Designing a minibinder for a UspA domain

The target is a UspA domain-containing protein from Bacillota, and the sequence shown may be just one domain of it.

Target sequence: MDYTAMSAQPLRRQTLVLVTDQFQCERMIKAGRAIAGITHTQLRVFHICAEGRTSDPAALQYLYNSAKENGSVLEIAYNSDFMGAITETLESTNTVNVITGQPGDEDSVLYTLWSRFPGIKFFTADADGRLDMVSTVRVAE

The site includes a helix spanning the target's Arg33 to Thr39, the adjoining His40, a loop carrying Arg12 and Arg13, and strands bearing Lys121 and Gly129 to Met133. The binder is a helical protein of 81 residues.

Starting binder: DDELLRRLERLVDRLLERYPGNPVYRRNARRAERDLKGLYEKGKISRRSFLNLAEEIRDNAGDFLVTLPSSPAEYRRRYGQ

Predicted starting complex, target first:
């Protein structure tokens, strides 16, 4: 029996944008919308808040509105285990592209994320919205 | 660069011939072309990233035959959860 023969079952491929900052979020979300359009994937906007930290309500409203204006809804996780929250949402979906900010230092969890998910295309966005694709070739070396 | 943009235009023109008269396919493929051109023309991606994404368009062109849900709520209605 081949359950996939009926329709070449759609994979529901997704593009995930990880956002942290209200001024950078619009640029990142628009970049994610472009990547989603180019790759014909569903856009998701994801915000992770460390436990015990208080997000500015105005900044959250801006993030929510920015996601909505770009055809998505802001998803929020309250979890100090940043890597764990990202890992769960990546493992529970068919996410094929991820847009993040740049690593802040050599200890950034982004490096672990890239090595753990070599089949995902990761893009880093700078303050101007310029995207740099993270090479999976380095991981294989 | 002008040569890369022309290569993308030729690629999309060839893809449009694959499913002639299909407006959903045409709309999605033209959006992919426009979005990729826009990122490159604005200096938002490198030549290498441009070529990689153009290859994605070519290799996954069949996906343009369908319209994706426009929101997370519509996505949940169509696919559950």
């Amino acid at each position: 029996m081949d359950y996939t023969a009926m329709s070449a079952q759609p994979l529901r491929r997704q593009t995930l944008v990880l956002v942290t900052d209200q001024f950078q979020c619009e640029r990142m979300i628009k970049a994610g919308r472009a990547i989603a359009g180019i790759t014909h994937t569903q856009l998701r906007v994801f915000h992770i808040c460390a436990e015990g930290r208080t997000s500015d309500p105005a900044a959250l409203q801006y993030l929510y509105n920015s996601a909505k204006e770009n055809g998505s809804v802001l998803e929020i996780a309250y979890n100090s285990d940043f890597m764990g929250a990202i890992t769960e949402t990546l493992e529970s979906t068919n996410t094929v592209n991820v847009i993040t900010g740049q690593p802040g230092d050599e200890d950034s969890v982004l490096y672990t994320l890239w090595s753990r998910f070599p089949g995902i295309k990761f893009f880093t966005a700078d303050a101007d919205g310029r995207l740099d694709m993270v090479s999976t070739v380095r991981v294989a070396e | 660069d002008d040569e890369l943009l022309r290569r993308l235009e030729r690629l999309v023109d060839r893809l449009l011939e694959r499913y002639p008269g299909n407006p959903v396919y045409r709309r999605n493929a033209r959006r992919a072309e426009r979005d990729l051109k826009g990122l490159y023309e604005k200096g938002k991606i490198s030549r290498r990233s441009f070529l990689n994404l153009a290859e994605e368009i070519r290799d996954n062109a069949g996906d343009f035959l369908v319209t994706l849900p426009s929101s997370p709520a519509e996505y949940r209605r169509r696919y559950g959860q």

All structures here are computed, and every effect on binding is a judgment from a modelled interface rather than a measurement. Each step mutates the best design so far and is compared with it. Mutated positions always belong to the binder.

Step 1. Problem: Glu56, in the binder's third helix, forms salt bridges with the target's Arg13 and Lys121. What does E56D do? Solution: Predicted affinity increases, and the mutation is carried forward. Asp56 keeps the salt bridges and now packs against the target's Thr39 instead of Lys121. The shorter side chain probably holds its charge between these basic residues with a better fit.

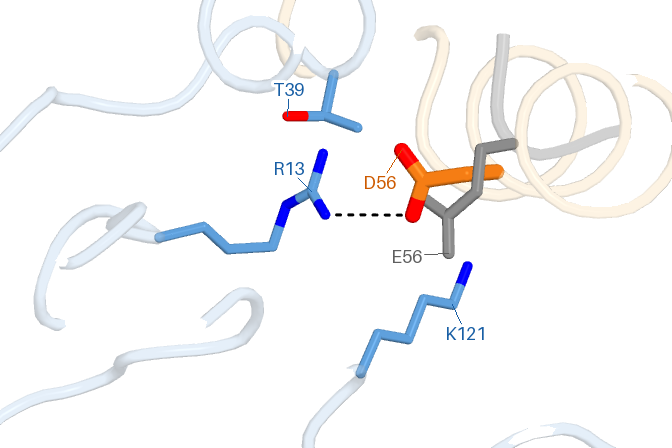
E56D beside the target's Arg13, Thr39 and Lys121, with the old side chain gray, the new one orange and target residues blue. Only one of the repeated predictions is pictured each time, with dashes for its possible hydrogen bonds; the text counts only contacts that most of the models share.

Step 2. Problem: Asn60, a turn further along that helix, rests against the target's Arg13. How does N60Y fare? Solution: The modelled interaction gets much weaker, so Asn60 stays. Tyr60 only grazes Arg13, and the binder shifts. Its Ser46 gains hydrogen bonds to the target's Leu131 and Asp132, but its Asn28 and Asp63 lose hold of the target's His40. The ring may be too bulky for this spot.

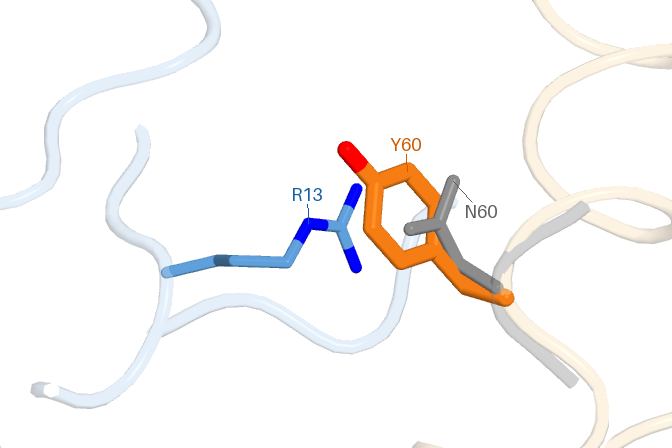
N60Y with the target's Arg13.

Step 3. Problem: Asp35, in the second helix, packs against the target's Ile38. Ser49 in the third helix and Pro69 in a loop just brush the target's Met133 and Gln42, respectively, and Ser71 has no steady contact. What follows from D35Y, S49I, P69E and S71T together? Solution: The set is expected to help, and all four mutations are carried forward. Tyr35 lies across the target's Ala34, Gly37 and Ile38 and hydrogen-bonds to Arg33. Ile49 packs on the target's Asp132 and Met133, while Glu69 and Thr71 make little or no contact. Extra buried surface at positions 35 and 49 is a plausible cause, though neither change is tested alone.

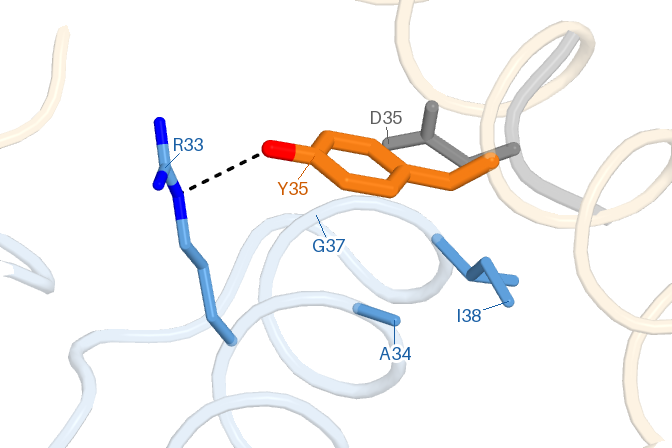
D35Y with the target's Arg33, Ala34, Gly37 and Ile38.

Step 4. Problem: The binder's Asn60 still leans on the target's Arg13. What is the effect of N60I? Solution: Predicted affinity decreases sharply, and the mutation is dropped. Ile60 packs on the target's Thr39 and His40 instead, and the pose moves. The binder loses the Asp56 salt bridge to the target's Arg13, along with hydrogen bonds from Arg31 and Asp63 to the target's His40. Taken with N60Y, this suggests that the position needs a compact, polar side chain.

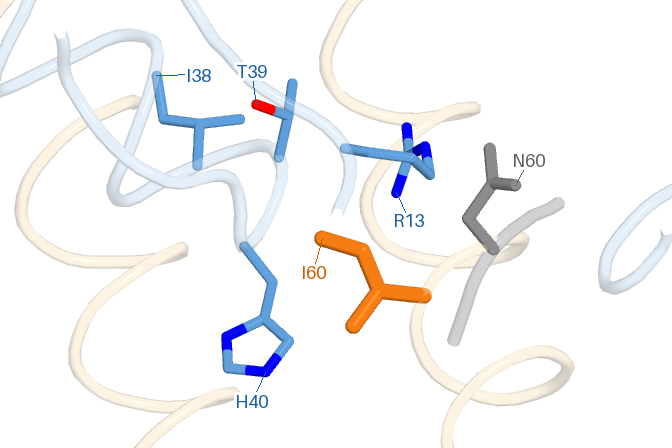
N60I with the target's Arg13, Ile38, Thr39 and His40.

Step 5. Problem: In the second helix, Arg31 hydrogen-bonds to the target's His40 and Leu36 packs on its Ile38. In the third, Arg48 has no lasting contact and Leu53 packs on the target's Ile35 and Ile38. What do R31Q, L36V, R48M and L53I do? Solution: They are predicted to be highly damaging and are not kept. The variant cannot be placed on the target with confidence, so its contacts are unknown. Exchanging both leucines for beta-branched residues may spoil the packing around the target's Ile38, but this step cannot separate the four mutations.

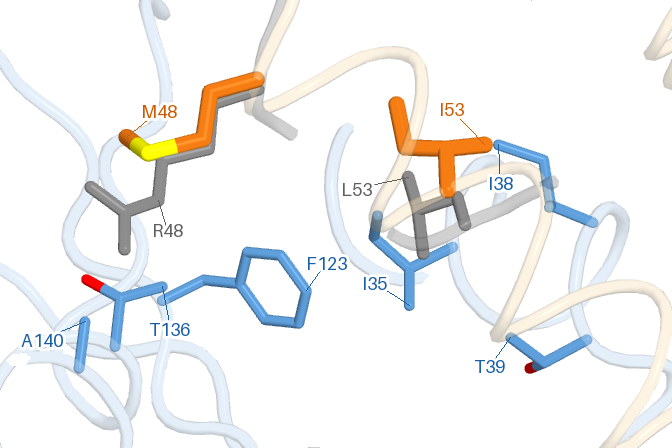
L53I and R48M laid onto the earlier design's pose, near the target's Ile35, Ile38, Thr39, Phe123, Thr136 and Ala140.

Step 6. Problem: Asp63, late in the third helix, makes a salt bridge with the target's Arg13, and its backbone hydrogen-bonds to the target's His40. How does D63E compare? Solution: It is predicted to be tolerated, without a gain, so Asp63 remains. Glu63 keeps the backbone bond and packs against Arg13 without the salt bridge. The binder's Tyr35 also loses its bond to the target's Arg33. The backbone contact may matter more here than side-chain length.

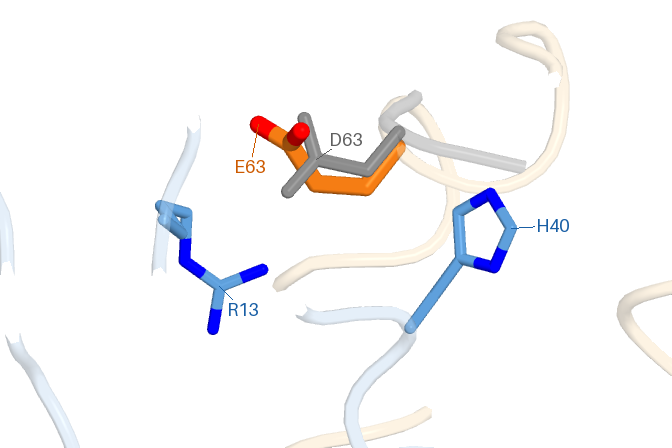
D63E with the target's Arg13 and His40.

Step 7. Problem: Leu68, in the loop after the third helix, packs on the target's His40, Thr41 and Gln42. What happens with L68G? Solution: Predicted affinity is essentially unchanged, and the best design so far stands. The pose shifts, and Gly68 merely skims the target's Arg12. Since removing the side chain costs so little, its packing probably contributes little.

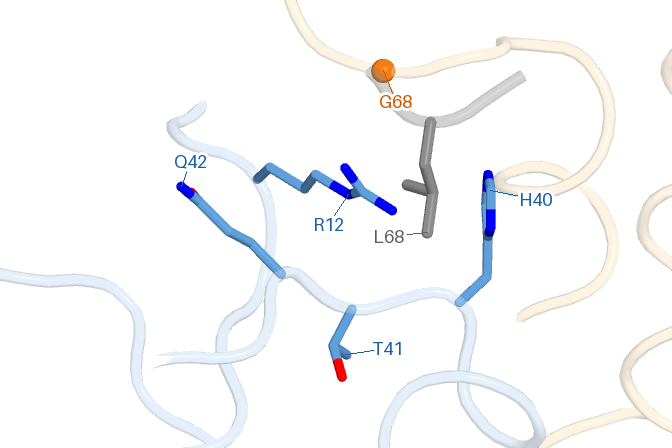
L68G with the target's Arg12, His40, Thr41 and Gln42.

Step 8. Problem: Arg31 bonds to the target's His40, and Leu68 covers the target's His40 to Gln42. Ala73 and Tyr79, in the fourth helix, have no steady contacts. What comes of R31L, L68A, A73L and Y79T? Solution: The modelled interaction stays about as strong, and the set is not adopted. The binder shifts, and none of the new residues touches the target consistently. This agrees with step 7 and suggests that the Arg31 hydrogen bond is dispensable too.

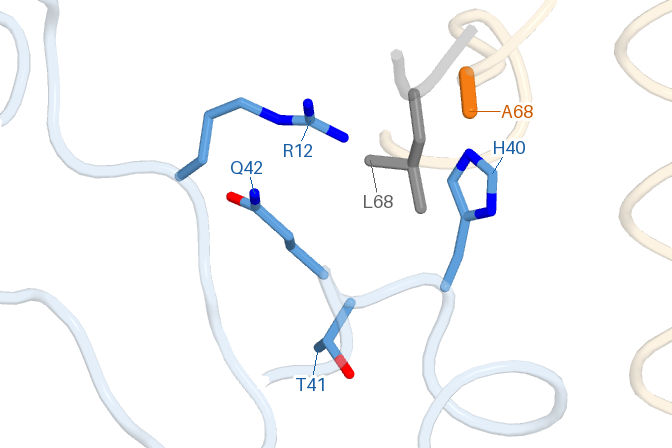
L68A with the target's Arg12, His40, Thr41 and Gln42.

Step 9. Problem: In the third helix, Leu53 packs on the target's Ile35 and Ile38, and Ile57 also meets Ile38. Arg48 and Pro72 lack regular contacts. How do R48N, L53I, I57Y and P72Q perform? Solution: The combination is expected to hurt badly and is discarded. No reliable bound arrangement emerges. Disturbed packing around the target's Ile38 is again plausible, and L53I is shared with step 5, although its companions could also contribute.

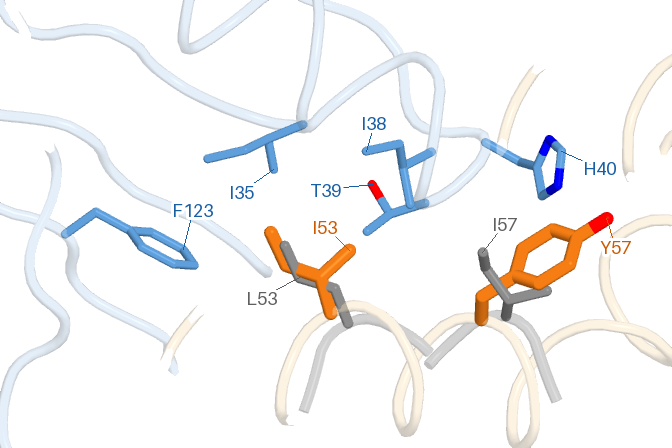
L53I and I57Y with the target's Ile35, Ile38, Thr39, His40 and Phe123.

Step 10. Problem: Asn52, in the third helix, hydrogen-bonds to the target's Lys121 and packs on Met133. Asp63 pairs with the target's Arg13, and Val66, in the following loop, touches its Arg12. Both bond to the target's His40 through their backbones, and Leu68 packs there too. What do N52T, D63E, V66I and L68Q change? Solution: Predicted affinity holds roughly level, so nothing is carried forward. In a shifted pose, Thr52 packs on the target's Lys121 and Met133, and Gln68 makes only glancing contact. Glu63 bridges to the target's Arg13, while Asp56 no longer does. Both backbone bonds to His40 survive, which may explain the tolerance.

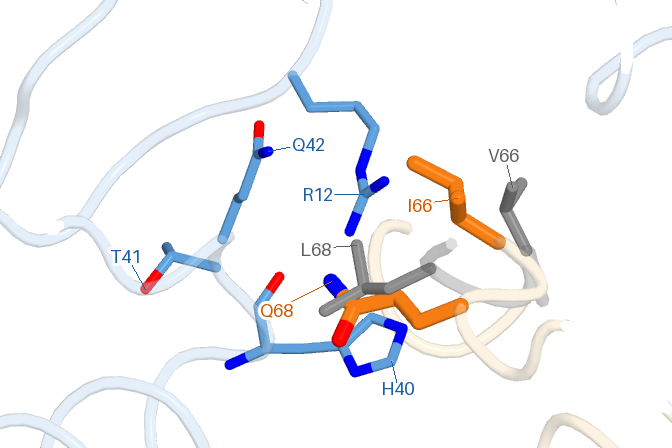
L68Q and V66I with the target's Arg12, His40, Thr41 and Gln42.

Step 11. Problem: Tyr35 covers the target's helix, Asp56 bridges the target's Arg13 and Lys121, and the backbones of Asp63 and Val66 bond to the target's His40. What results from Y35D, D56E, D63E and V66D? Solution: The modelled interaction gets far weaker, and the set is rejected. The pose moves, Asp35 touches only the target's Ile38, and Glu56 bridges to Lys121 but not Arg13. Glu63 and Asp66 lose the backbone bonds, and the binder's Asn28, Arg31 and Leu68 also leave His40. Two mutations reverse earlier changes, and a new charge at position 66 may add to the harm. D63E alone was tolerated, making it a less likely cause.

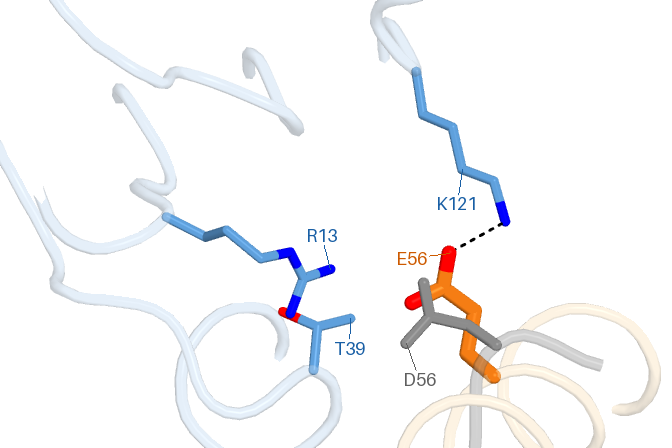
D56E with the target's Arg13, Thr39 and Lys121.

Step 12. Problem: Asp56 packs on the target's Thr39 and pairs with its Arg13 and Lys121. What does D56Q do? Solution: Predicted affinity decreases steeply, so Asp56 stays. Gln56 still touches Thr39 and hydrogen-bonds to the target's Asn97, but a neutral amide cannot form salt bridges. The binder shifts, gaining packing on the target's Phe123, Leu131 and Met133 while losing contacts with His40 and Arg33. With step 1, this suggests that both negative charge and short reach count here.

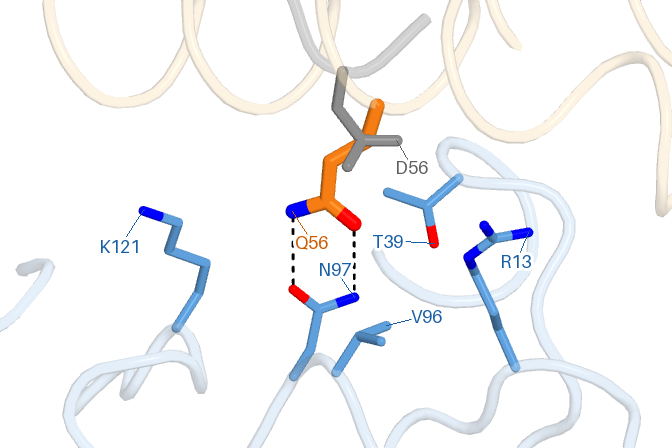
D56Q with the target's Arg13, Thr39, Val96, Asn97 and Lys121.

Step 13. Problem: Lys44, in the loop before the third helix, hydrogen-bonds to the backbone of the target's Asp128 and pairs backbone to backbone with its Leu131. Phe64 packs on the target's His40, Arg76 grazes its Val73, and Pro72 has no steady partner. How do K44Q, F64T, P72S and R76V fare? Solution: They are expected to hurt and are left behind. Gln44 keeps the Leu131 pairing and bonds to the backbone of the target's Gly129. Thr64 still meets His40, while Ser72 and Val76 have no stable contact. As the pose shifts, the binder's Asn28 and Arg31 leave His40 and Asp63 loses its salt bridge. A smaller residue at position 64 might support this region less well, but the cause is not isolated.

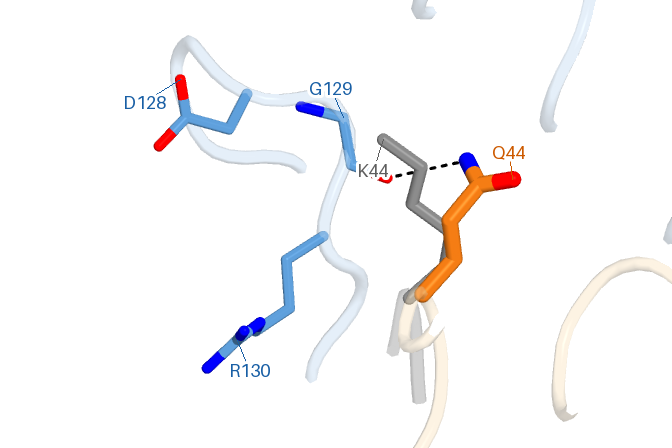
K44Q with the target's Asp128, Gly129 and Arg130.

Step 14. Problem: Tyr35 bonds to the target's Arg33 and covers the helix beside it. Ile57 packs on the target's Ile38, Phe64 packs on its His40, and Tyr79 has no regular contact. What is the effect of Y35I, I57Y, F64N and Y79G? Solution: The modelled interaction gets weaker, and the best design so far is retained. Ile35 keeps the packing but cannot bond to Arg33. Tyr57 leaves Ile38 to hydrogen-bond with His40, which Asn64 also touches, and Gly79 makes no steady contact. In the shifted pose, the binder's Leu53 loses the target's Ile35, and its Arg31 approaches the like-charged Arg33 of the target. Looser packing and charge repulsion could both contribute.

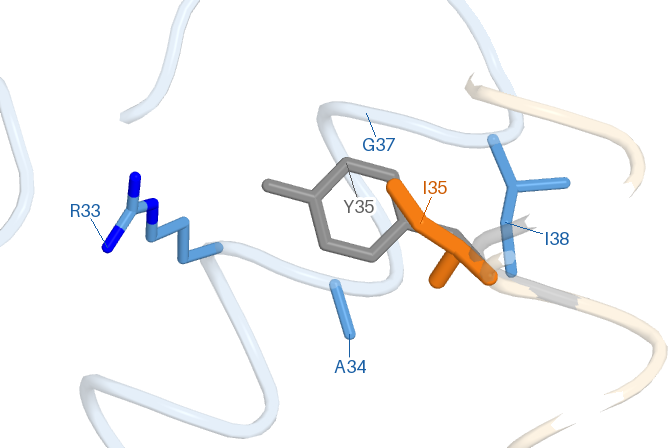
Y35I with the target's Arg33, Ala34, Gly37 and Ile38.

Step 15. Problem: Lys44 bonds to the backbones of the target's Asp128 and Leu131, and Ile45 packs on Leu131. Phe64 rests on the target's His40, and Glu69 brushes its Gln42. What do K44I, I45L, F64L and E69D bring? Solution: The set is predicted to be tolerated but offers no advantage and is not kept. Though the pose shifts, Ile44 retains the backbone pairing and packs on the target's Arg130 and Leu131. Leu45 and Leu64 keep their predecessors' partners, while Asp69 has none. Preserved backbone bonding and similar hydrophobic side chains probably suffice.

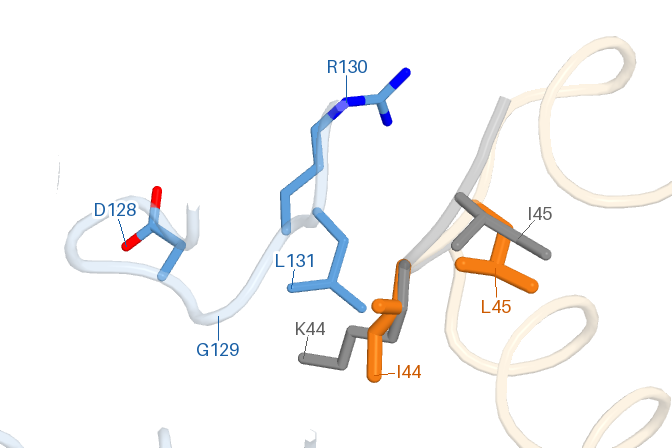
K44I and I45L with the target's Asp128, Gly129, Arg130 and Leu131.

Step 16. Problem: Arg48, early in the third helix, makes no consistent contact with the target. What does R48L do? Solution: Predicted affinity barely moves, and Arg48 remains. The pose shifts, but Leu48 finds no steady partner either, so this position appears to contribute little to the interface.

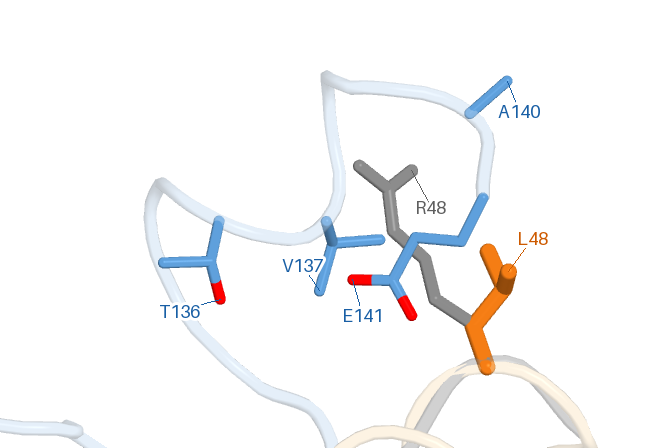
R48L with the target's Thr136, Val137, Ala140 and Glu141.

Step 17. Problem: Leu53 packs on the target's Ile35 and Ile38. What is the effect of L53I alone? Solution: It is predicted to be severely damaging and is rejected. Ile53 touches Ile38 but no longer reaches Ile35. The binder's Asp56 also loses the target's Thr39, and its Arg31 loses His40. Isoleucine is the same size as leucine but branches nearer the backbone, so shape is the likely issue. This mutation could account for much of the loss in steps 5 and 9.

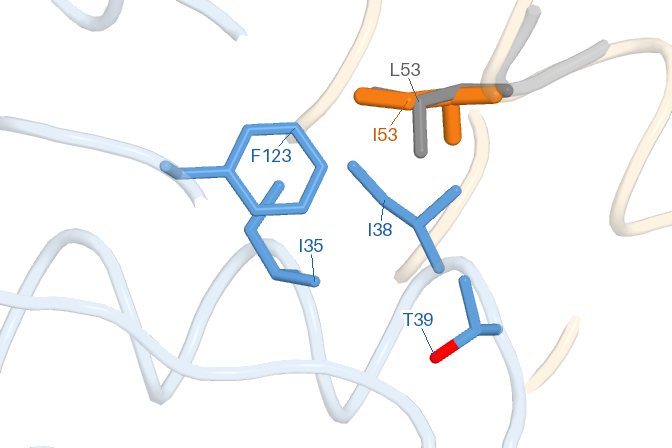
L53I with the target's Ile35, Ile38, Thr39 and Phe123.

Step 18. Problem: Phe64, at the end of the third helix, packs on the target's His40. How does F64Y compare? Solution: The modelled interaction is about equally strong, so Phe64 stays. In a shifted pose, Tyr64 keeps the packing and adds a hydrogen bond to the backbone of the target's Ile38. The new bond may only repay the cost of taking the hydroxyl out of water.

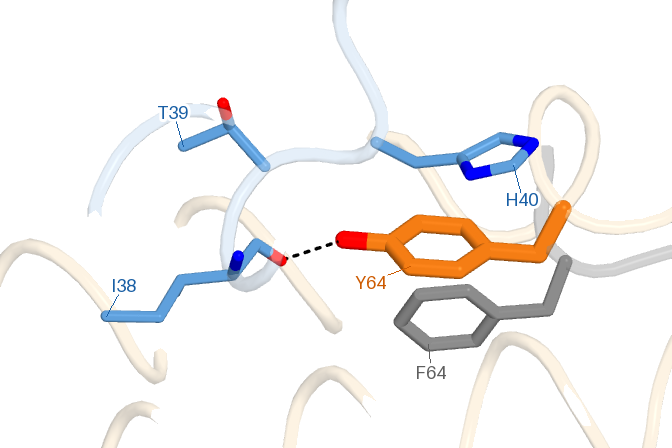
F64Y with the target's Ile38, Thr39 and His40.

The best design overall comes from step 3 and carries E56D, D35Y, S49I, P69E and S71T. Its predicted affinity exceeds that of the starting binder, and its interface is modelled with confidence.

Final binder: DDELLRRLERLVDRLLERYPGNPVYRRNARRAERYLKGLYEKGKISRRIFLNLAEDIRDNAGDFLVTLESTPAEYRRRYGQ

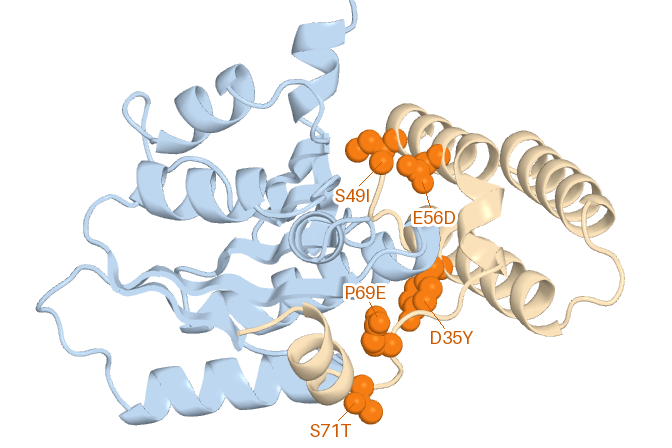
The whole final complex, with the target pale blue, the binder pale orange and side chains that differ from the start as orange spheres.

The predictions favor a binder that surrounds the target's Ile38 with hydrophobic side chains, here Ala32, Tyr35, Leu36, Leu53 and Ile57, with Leu53 also reaching the target's Ile35. They favor a short acid at position 56, between the target's Arg13 and Lys121, and compact, polar asparagine at 60. Tyr35 on the target's helix and Ile49 on its Met133 look useful, though their benefit is predicted only as part of a group.

Variants that hold their predicted affinity keep backbone hydrogen bonds from positions 63 and 66 to the target's His40, and from 44 to its Leu131. Position 64 appears to suit a sizeable side chain such as phenylalanine, tyrosine or leucine, while 48 and 68 are permissive. The predictions argue against isoleucine at 53, a longer or neutral residue at 56, and bulky or hydrophobic replacements at 60.